Side-chain changes in a nanobody modelled against a Salicaceae S-protein homolog

Target, an S-protein homolog from Salicaceae: MATDWIHFLLFFNFALCVLSARPIEDEAEQILPTVQIINSLPPNSPPLNVSCSSKNIKLGARSFSVGEAYEFKVKGKDIYSCAAQWQRYFESWHGFELPRDENHGAVYWLVKKDGFYRSWDKASWVLEDPWETE

Starting nanobody (VHH): QLQLVESGGGLVQAGGSLRLSCTASGSTRVMGWFRQGPGKEREFVASIFRSMGLIYYVDSVKGRFTISRDNAKNTLYLQMNSLKSEDTAVYYCAALAESGRGLADHWGKGTRVTVSS

A model of the two together, with the target as the first chain:
Amino acid sequence: MATDWIHFLLFFNFALCVLSARPIEDEAEQILPTVQIINSLPPNSPPLNVSCSSKNIKLGARSFSVGEAYEFKVKGKDIYSCAAQWQRYFESWHGFELPRDENHGAVYWLVKKDGFYRSWDKASWVLEDPWETE
Amino acid sequence: QLQLVESGGGLVQAGGSLRLSCTASGSTRVMGWFRQGPGKEREFVASIFRSMGLIYYVDSVKGRFTISRDNAKNTLYLQMNSLKSEDTAVYYCAALAESGRGLADHWGKGTRVTVSS
């Protein structure tokens, strides 16, 4: 039953899977890639503002504190463009894109003071965009 | 070199309105407004990305200030309504150039807004 492997994903992606009442369908077709953009700025930093969209879907803007995340599921194959603002720092980037993120199930971004780090598994991180190099 | 010129500042009574403008000499990825009140650090007010029209505001101005841009004229606007004495500041236009990185590093000289109580 798909609930068991959904619960495996729940242990990894707690907030996204807890209360899903979705019917059990083909396993590959029901598991949408996820994106998490995690505020990893220094403690007591002002909130991070993030908004993401694809050509057909606007996810809206969120202001969120250190340790919190902006999260969404990817629908289709479109690029999800994201924009962030923190104090006088601004960046826009592709929060999800093919083929980069294909077949990984998840994309994680850490927003740190020195830049944006990407991972597919929260274990190996690649610095993609520095905010500032002062 | 990208240049930014602000206008529209002035003296206004609390509860009043002002509209600031900022004209850029070229294309920008992001434009925004920052302000520096007496004895304070420069703080973020509002920004707008050229693509997707993404807009951010600092919490203290939400519902009172409206940012917009006219891409054909490279002009940024800030409509400031229901002004309060704490809005008194020099307002700076800032931009991230089309090829720029992260930090908004192009600045106007500022336009002064004084809100009398």
């Amino acid at each position: 039953m798909a609930t068991d492997w959904i619960h495996f994903l729940l242990f990894f992606n707690f907030a996204l899977c807890v209360l899903s009442a979705r019917p059990i369908e083909d396993e590959a077709e029901q598991i949408l890639p996820t994106v998490q953009i995690i505020n990893s700025l220094p403690p007591n930093s002002p909130p991070l503002n993030v908004s993401c969209s694809s050509k057909n879907i606007k996810l809206g803007a969120r202001s969120f504190s250190v340790g919190e995340a902006y999260e969404f599921k990817v629908k289709g194959k479109d690029i999800y463009s994201c924009a962030a603002q923190w104090q006088r720092y601004f960046e826009s980037w592709h929060g999800f894109e093919l083929p980069r993120d294909e077949n990984h199930g998840a994309v994680y971004w850490l927003v740190k003071k020195d830049g944006f780090y990407r991972s597919w598994d929260k274990a190996s991180w690649v610095l993609e965009d520095p905010w500032e190099t002062e | 070199q990208l240049q930014l010129v602000e206008s529209g500042g002035g003296l206004v009574q609390a509860g009043g309105s002002l509209r600031l403008s900022c004209t850029a000499s070229g294309s920008t990825r992001v434009m925004g407004w920052f302000r520096q009140g007496p004895g304070k650090e420069r703080e973020f007010v509002a920004s707008i990305f050229r693509s997707m029209g993404l807009i951010y505001y600092v919490d203290s101005v939400k519902g009172r200030f409206t940012i917009s841009r006219d891409n054909a004229k490279n002009t940024l606007y800030l409509q400031m309504n229901s002004l309060k004495s704490e809005d008194t500041a020099v307002y700076y236009c800032a931009a991230l150039a089309e090829s720029g990185r992260g930090l908004a590093d192009h600045w106007g000289k500022g336009t002064r807004v004084t809100v009398s109580s």

Residues were numbered sequentially along each chain, without an antibody numbering scheme. The site lay mainly on target strands spanning Asn49 to Ser53, Ser81 to Gln85 and Phe90 to Ser92. Target Phe90 was initially surrounded by binder Val30, Phe34, Phe44, Ser47, Phe49 and Ala104. All structures and effects on binding were computed, and none was tested experimentally. Each trial changed the best nanobody so far, called the reference, and was compared with it.

In trial 1, Arg29Lys with Phe49Lys was predicted to bind much more weakly. In the reference, Arg29 in CDR1 formed a salt bridge with target Glu91, and Phe49 in CDR2 rested against target Ala83, Phe90, Glu91 and Ser92. The variant could not be placed reliably. Replacing an aromatic ring with a charge may have been costly, but the changes were not separated.

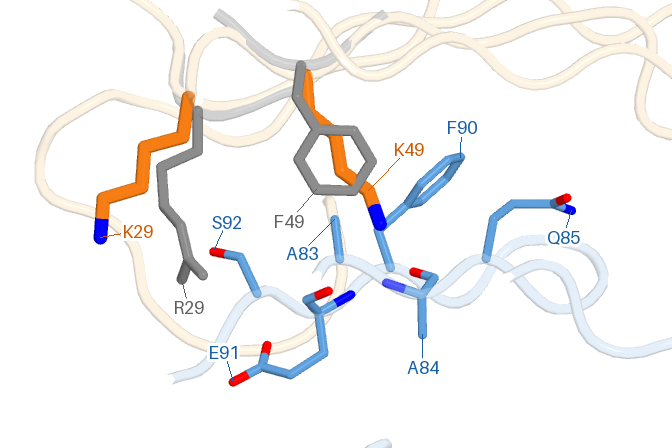
Phe49Lys and Arg29Lys overlaid on the reference pose, with old side chains gray, new ones orange and target residues, including Phe90 and Glu91, blue. Each close-up shows one of several predicted models, with close polar atoms joined by dashes; the text follows the consensus of the predictions, so the two can differ.

In trial 2, Gly102Leu in CDR3 was strongly disfavored by the calculation. The glycine had shared a backbone hydrogen bond with target Phe90, whereas leucine gave no dependable pose. Such a close approach may require glycine's small size or flexibility.

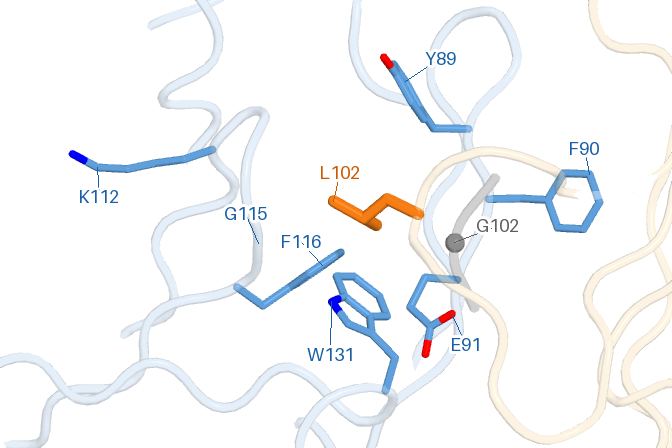
Gly102Leu near target Tyr89, Phe90, Glu91 and Trp131.

Trial 3 combined Met52Gly and Leu103Gly, which were expected to hurt binding. Met52 in CDR2 had touched target Ser81, and Leu103 in CDR3 had lain against target Arg88 and Tyr89. No reliable complex emerged, possibly because the glycines removed packing and loosened both loops.

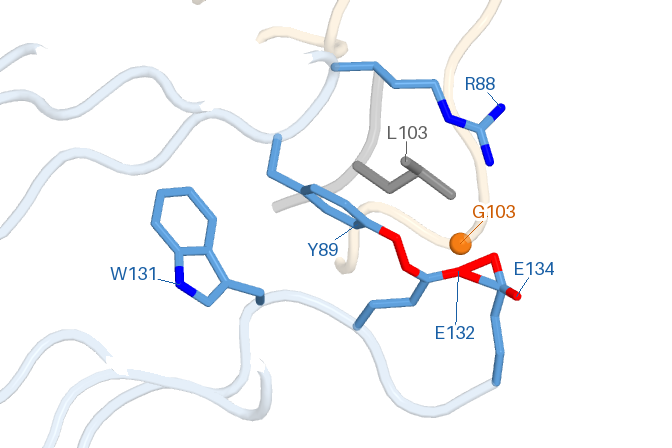
Leu103Gly overlaid on the reference pose beside target Arg88 and Tyr89.

With Arg50Trp and Ala104Phe in trial 4, the modelled interaction got weaker. Binder Arg50 had no persistent partner, but Ala104 in CDR3 had touched target Phe90 and made a backbone hydrogen bond with target Arg88. The variant's placement was uncertain, and either bulky ring could have been responsible.

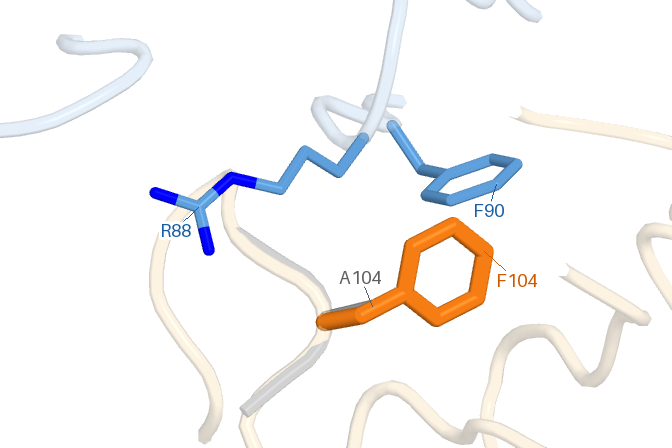
Ala104Phe overlaid on the reference pose beside target Arg88 and Phe90.

In trial 5, Ala104Leu was predicted to diminish binding. No convincing pose remained, suggesting that the space alanine occupied beside target Arg88 and Phe90 poorly accommodated a larger side chain.

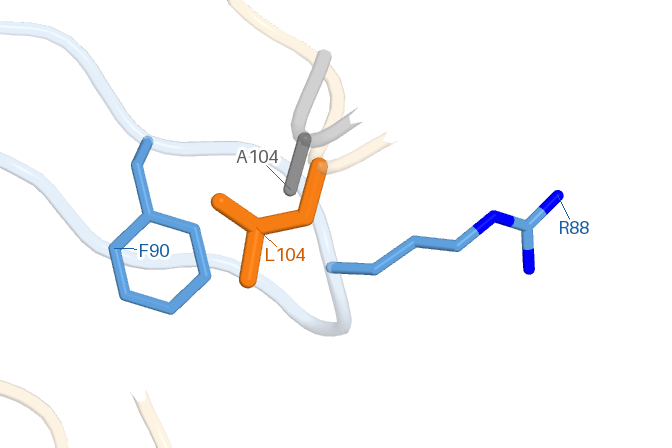
Ala104Leu with target Arg88 and Phe90.

Trial 6, Tyr56Gly with Ala104Phe, was disfavored by the calculation. Tyr56, just beyond CDR2, had covered target Asn49, Val50, Ser51, Ala61 and Gln85 and hydrogen-bonded to the backbone of target Ser51 and Ala83. The variant had no well-defined pose, which could reflect loss of that ring, crowding at binder position 104, or both.

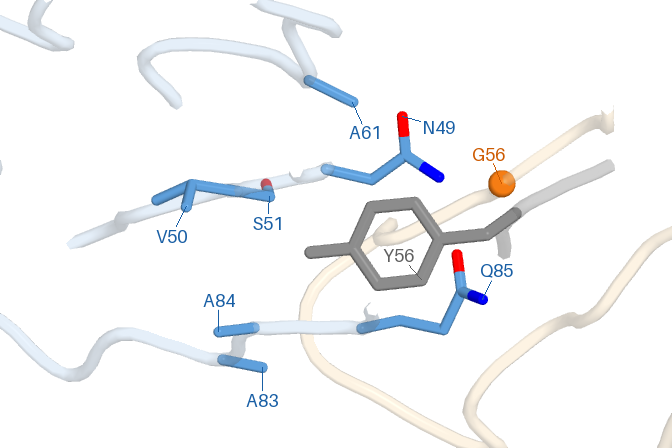
Tyr56Gly facing target Asn49, Ser51, Ala83 and Gln85.

In trial 7, Tyr56Phe with Ser99Gly was predicted to bind much more tightly, and this variant became the reference. Phe56 gave up tyrosine's hydrogen bonds but kept its packing partners and added packing against target Ala83 and Ala84. Binder Phe34 also reached target Gln87. Position 99 in CDR3 made no lasting contact before or after. The patch may suit a ring with no hydroxyl to bury, although glycine could also have eased the loop's conformation.

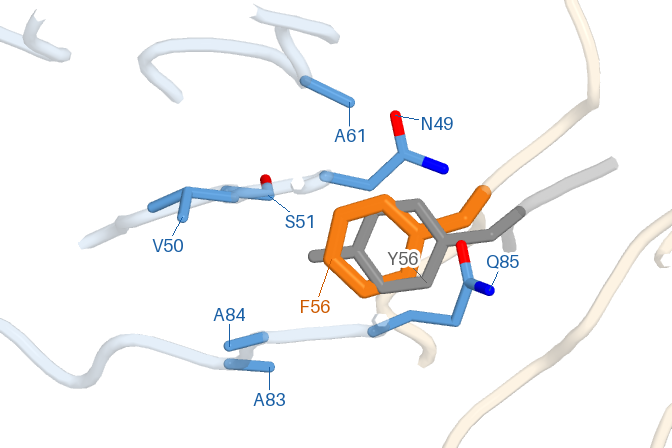
Tyr56Phe among target Val50, Ser51, Ala83 and Ala84.

In trial 8, Met52Tyr left predicted binding essentially unchanged and was not kept. Tyrosine touched target Ser81 as methionine had, and a new contact between binder Arg101 and target Glu132 brought no evident benefit.

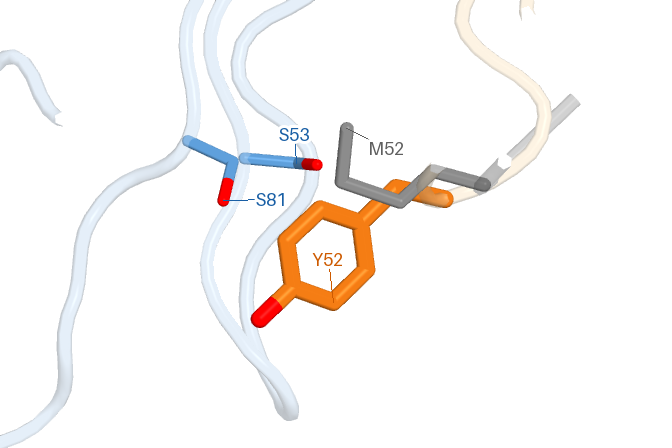
Met52Tyr beside target Ser53 and Ser81.

Trial 9 paired Phe56Tyr with Leu103Gly, and the modelled interaction got much weaker. The nanobody adopted a different pose, with Tyr56 leaving the patch around target Ser51 for target Gln87. Binder position 103 exchanged packing against target Arg88 and Tyr89 for a backbone hydrogen bond to target Glu91. These contacts apparently compensated poorly for the lost packing.

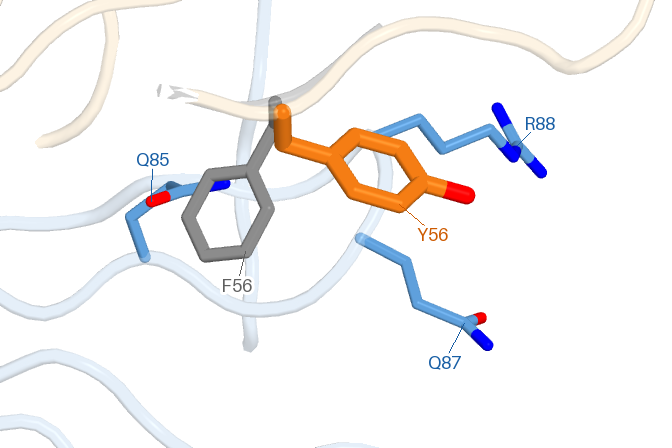
Phe56Tyr near target Gln85, Gln87 and Arg88, with the reference overlaid on the new pose.

In trial 10, Ala104Glu was expected to hurt binding severely. Alanine's contacts with target Arg88 and Phe90 gave way to an unresolved pose. Despite the nearby arginine, a larger, charged side chain probably fitted badly against the aromatic ring.

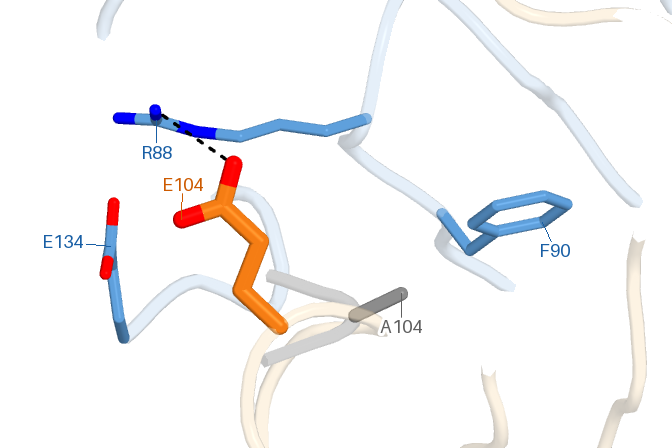
Ala104Glu near target Arg88, Phe90 and Glu134.

In trial 11, Phe56Tyr with Ala104Phe was predicted to diminish binding greatly. The changes returned a hydroxyl to the patch around target Ser51 and added bulk beside target Phe90, and no trustworthy pose resulted. As in trial 9, the second change obscured the tyrosine's own effect.

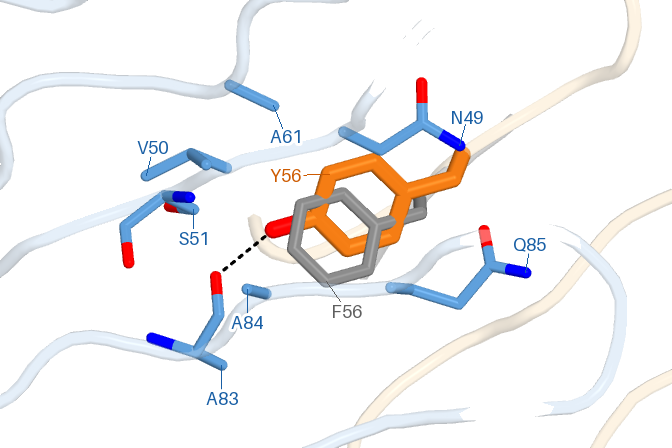
Phe56Tyr with target Asn49, Ser51, Ala83 and Gln85.

Trial 12 introduced Ser47Met and Ala104Val, and the variant was predicted to bind more weakly. Position 47, on the binder strand entering CDR2, still touched target Phe90, and Val104 preserved alanine's contacts. Binder Phe49, however, lost contact with target Phe90, perhaps because the added bulk disturbed packing around that ring.

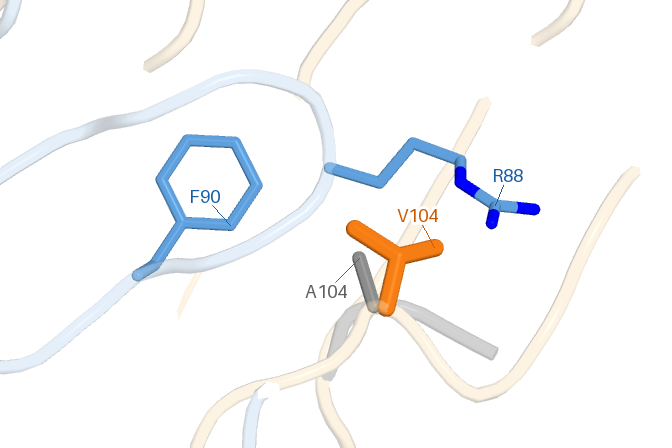
Ala104Val beside target Arg88 and Phe90.

In trial 13, Ser47Gln was heavily disfavored by the calculation. Serine had sat against target Phe90, but the glutamine variant could not be positioned with confidence, so the contacts offered no explanation.

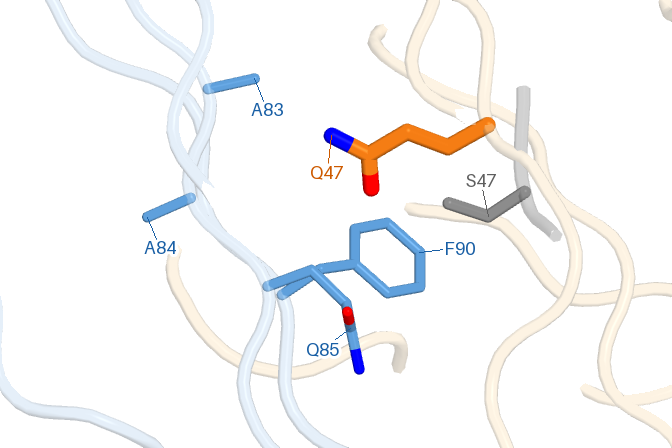
Ser47Gln near target Ala83, Ala84, Gln85 and Phe90.

In trial 14, Phe49Gly was expected to hurt binding. Glycine retained none of the ring's contacts with target Ala83 and Phe90 to Ser92, and binder Arg29 lost its salt bridge to target Glu91. A new bridge from binder Arg101 to target Glu132 evidently did not make up the difference.

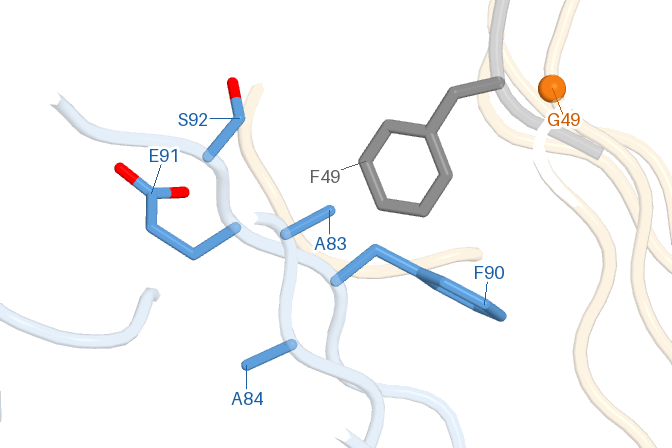
Phe49Gly opposite target Ala83, Phe90, Glu91 and Ser92.

With Phe49Val in trial 15, the modelled interaction got weaker. Valine, though hydrophobic, made no stable contact. Binder Arg29 lost its links to target Glu91 and Ser92, and binder Phe44 parted from target Phe90. Together with trial 14, this suggested that the ring's reach both supplied packing and helped position Arg29.

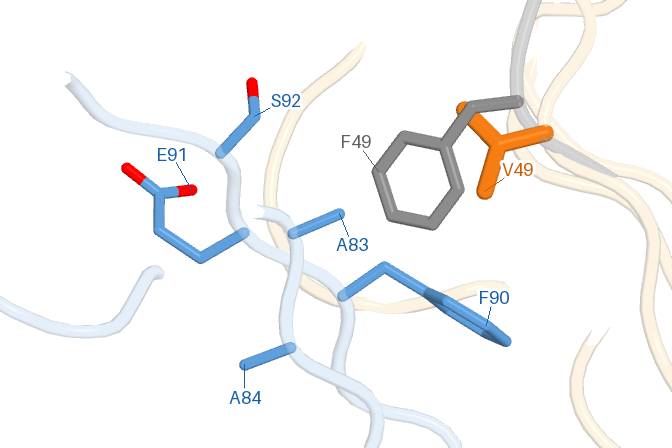
Phe49Val opposite target Ala83, Phe90, Glu91 and Ser92.

In trial 16, Ser47Arg was predicted to boost binding and was carried into the reference. Arginine kept the contact with target Phe90 while adding a hydrogen bond to target Gln85 and a salt bridge to target Glu134. The pose shifted, pairing binder Arg29 with target Glu132 and binder Ser51 with target Ser81. Binder Phe34 moved from target Gln87 and Arg88 to Glu134, and binder Phe44 left target Phe90. Given trials 12 and 13, length alone seemed insufficient, and the gain probably came from carrying a positive charge to the target's acidic C-terminal end.

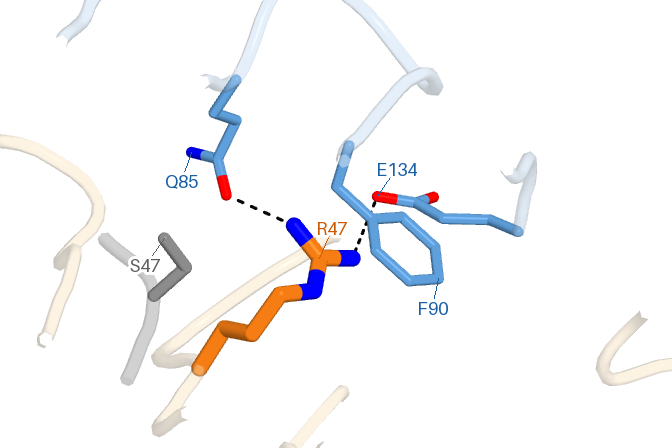
Ser47Arg with target Gln85, Phe90 and Glu134.

In trial 17, Phe49Ser with Leu96Asn was predicted to bind far more weakly. Binder Phe49 had covered target Ala83 and Phe90 to Ser92, and Leu96 in CDR3 had leaned against target Glu132. With both replaced by polar residues, no reliable pose was found. Loss of the ring plausibly contributed, but the share due to Leu96Asn was unknown.

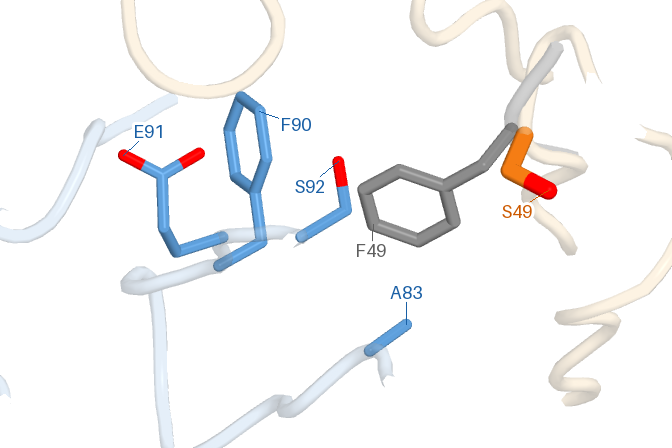
Phe49Ser overlaid on the reference pose opposite target Ala83, Phe90, Glu91 and Ser92.

The best design overall came from trial 16. It carried Ser47Arg, Tyr56Phe and Ser99Gly, had a confidently modelled interface, and was predicted to bind much more tightly than the start.

Final nanobody: QLQLVESGGGLVQAGGSLRLSCTASGSTRVMGWFRQGPGKEREFVARIFRSMGLIFYVDSVKGRFTISRDNAKNTLYLQMNSLKSEDTAVYYCAALAEGGRGLADHWGKGTRVTVSS

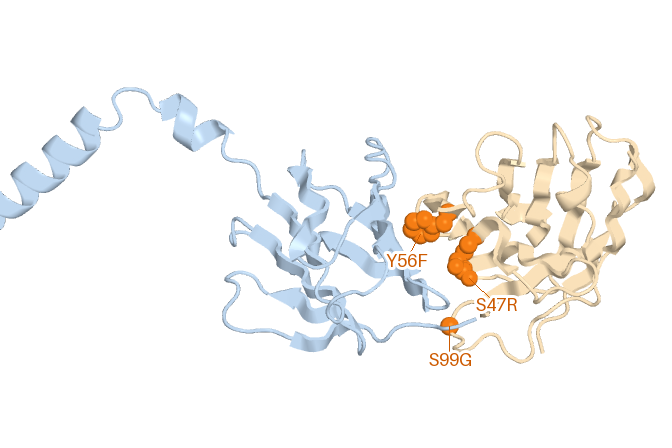
The whole final complex, with the target pale blue, the binder pale orange and the side chains that differ from the start as orange spheres.

Against this target, the predictions favored aromatic packing across the strands, combined with positive charges facing the glutamates. The main binder rings were Phe49, against target Ala83 and Phe90 to Ser92, and Phe56, against target Asn49 to Ser51 and Ala83 to Gln85, although the advantage of Phe56 was never separated from that of Gly99. Binder Arg47 paired with target Glu134, and binder Arg29 with target Glu91 and Glu132. Binder position 52 accepted methionine or tyrosine. Small residues were preferred at binder positions 102 and 104, though both were tested only before the pose shifted, after which Gly102 bonded to target Glu132 and Ala104 had no steady contact. The calculations argued against removing the ring at binder position 49, placing glutamine at 47 or leucine at 102, and adding bulk or negative charge at 104.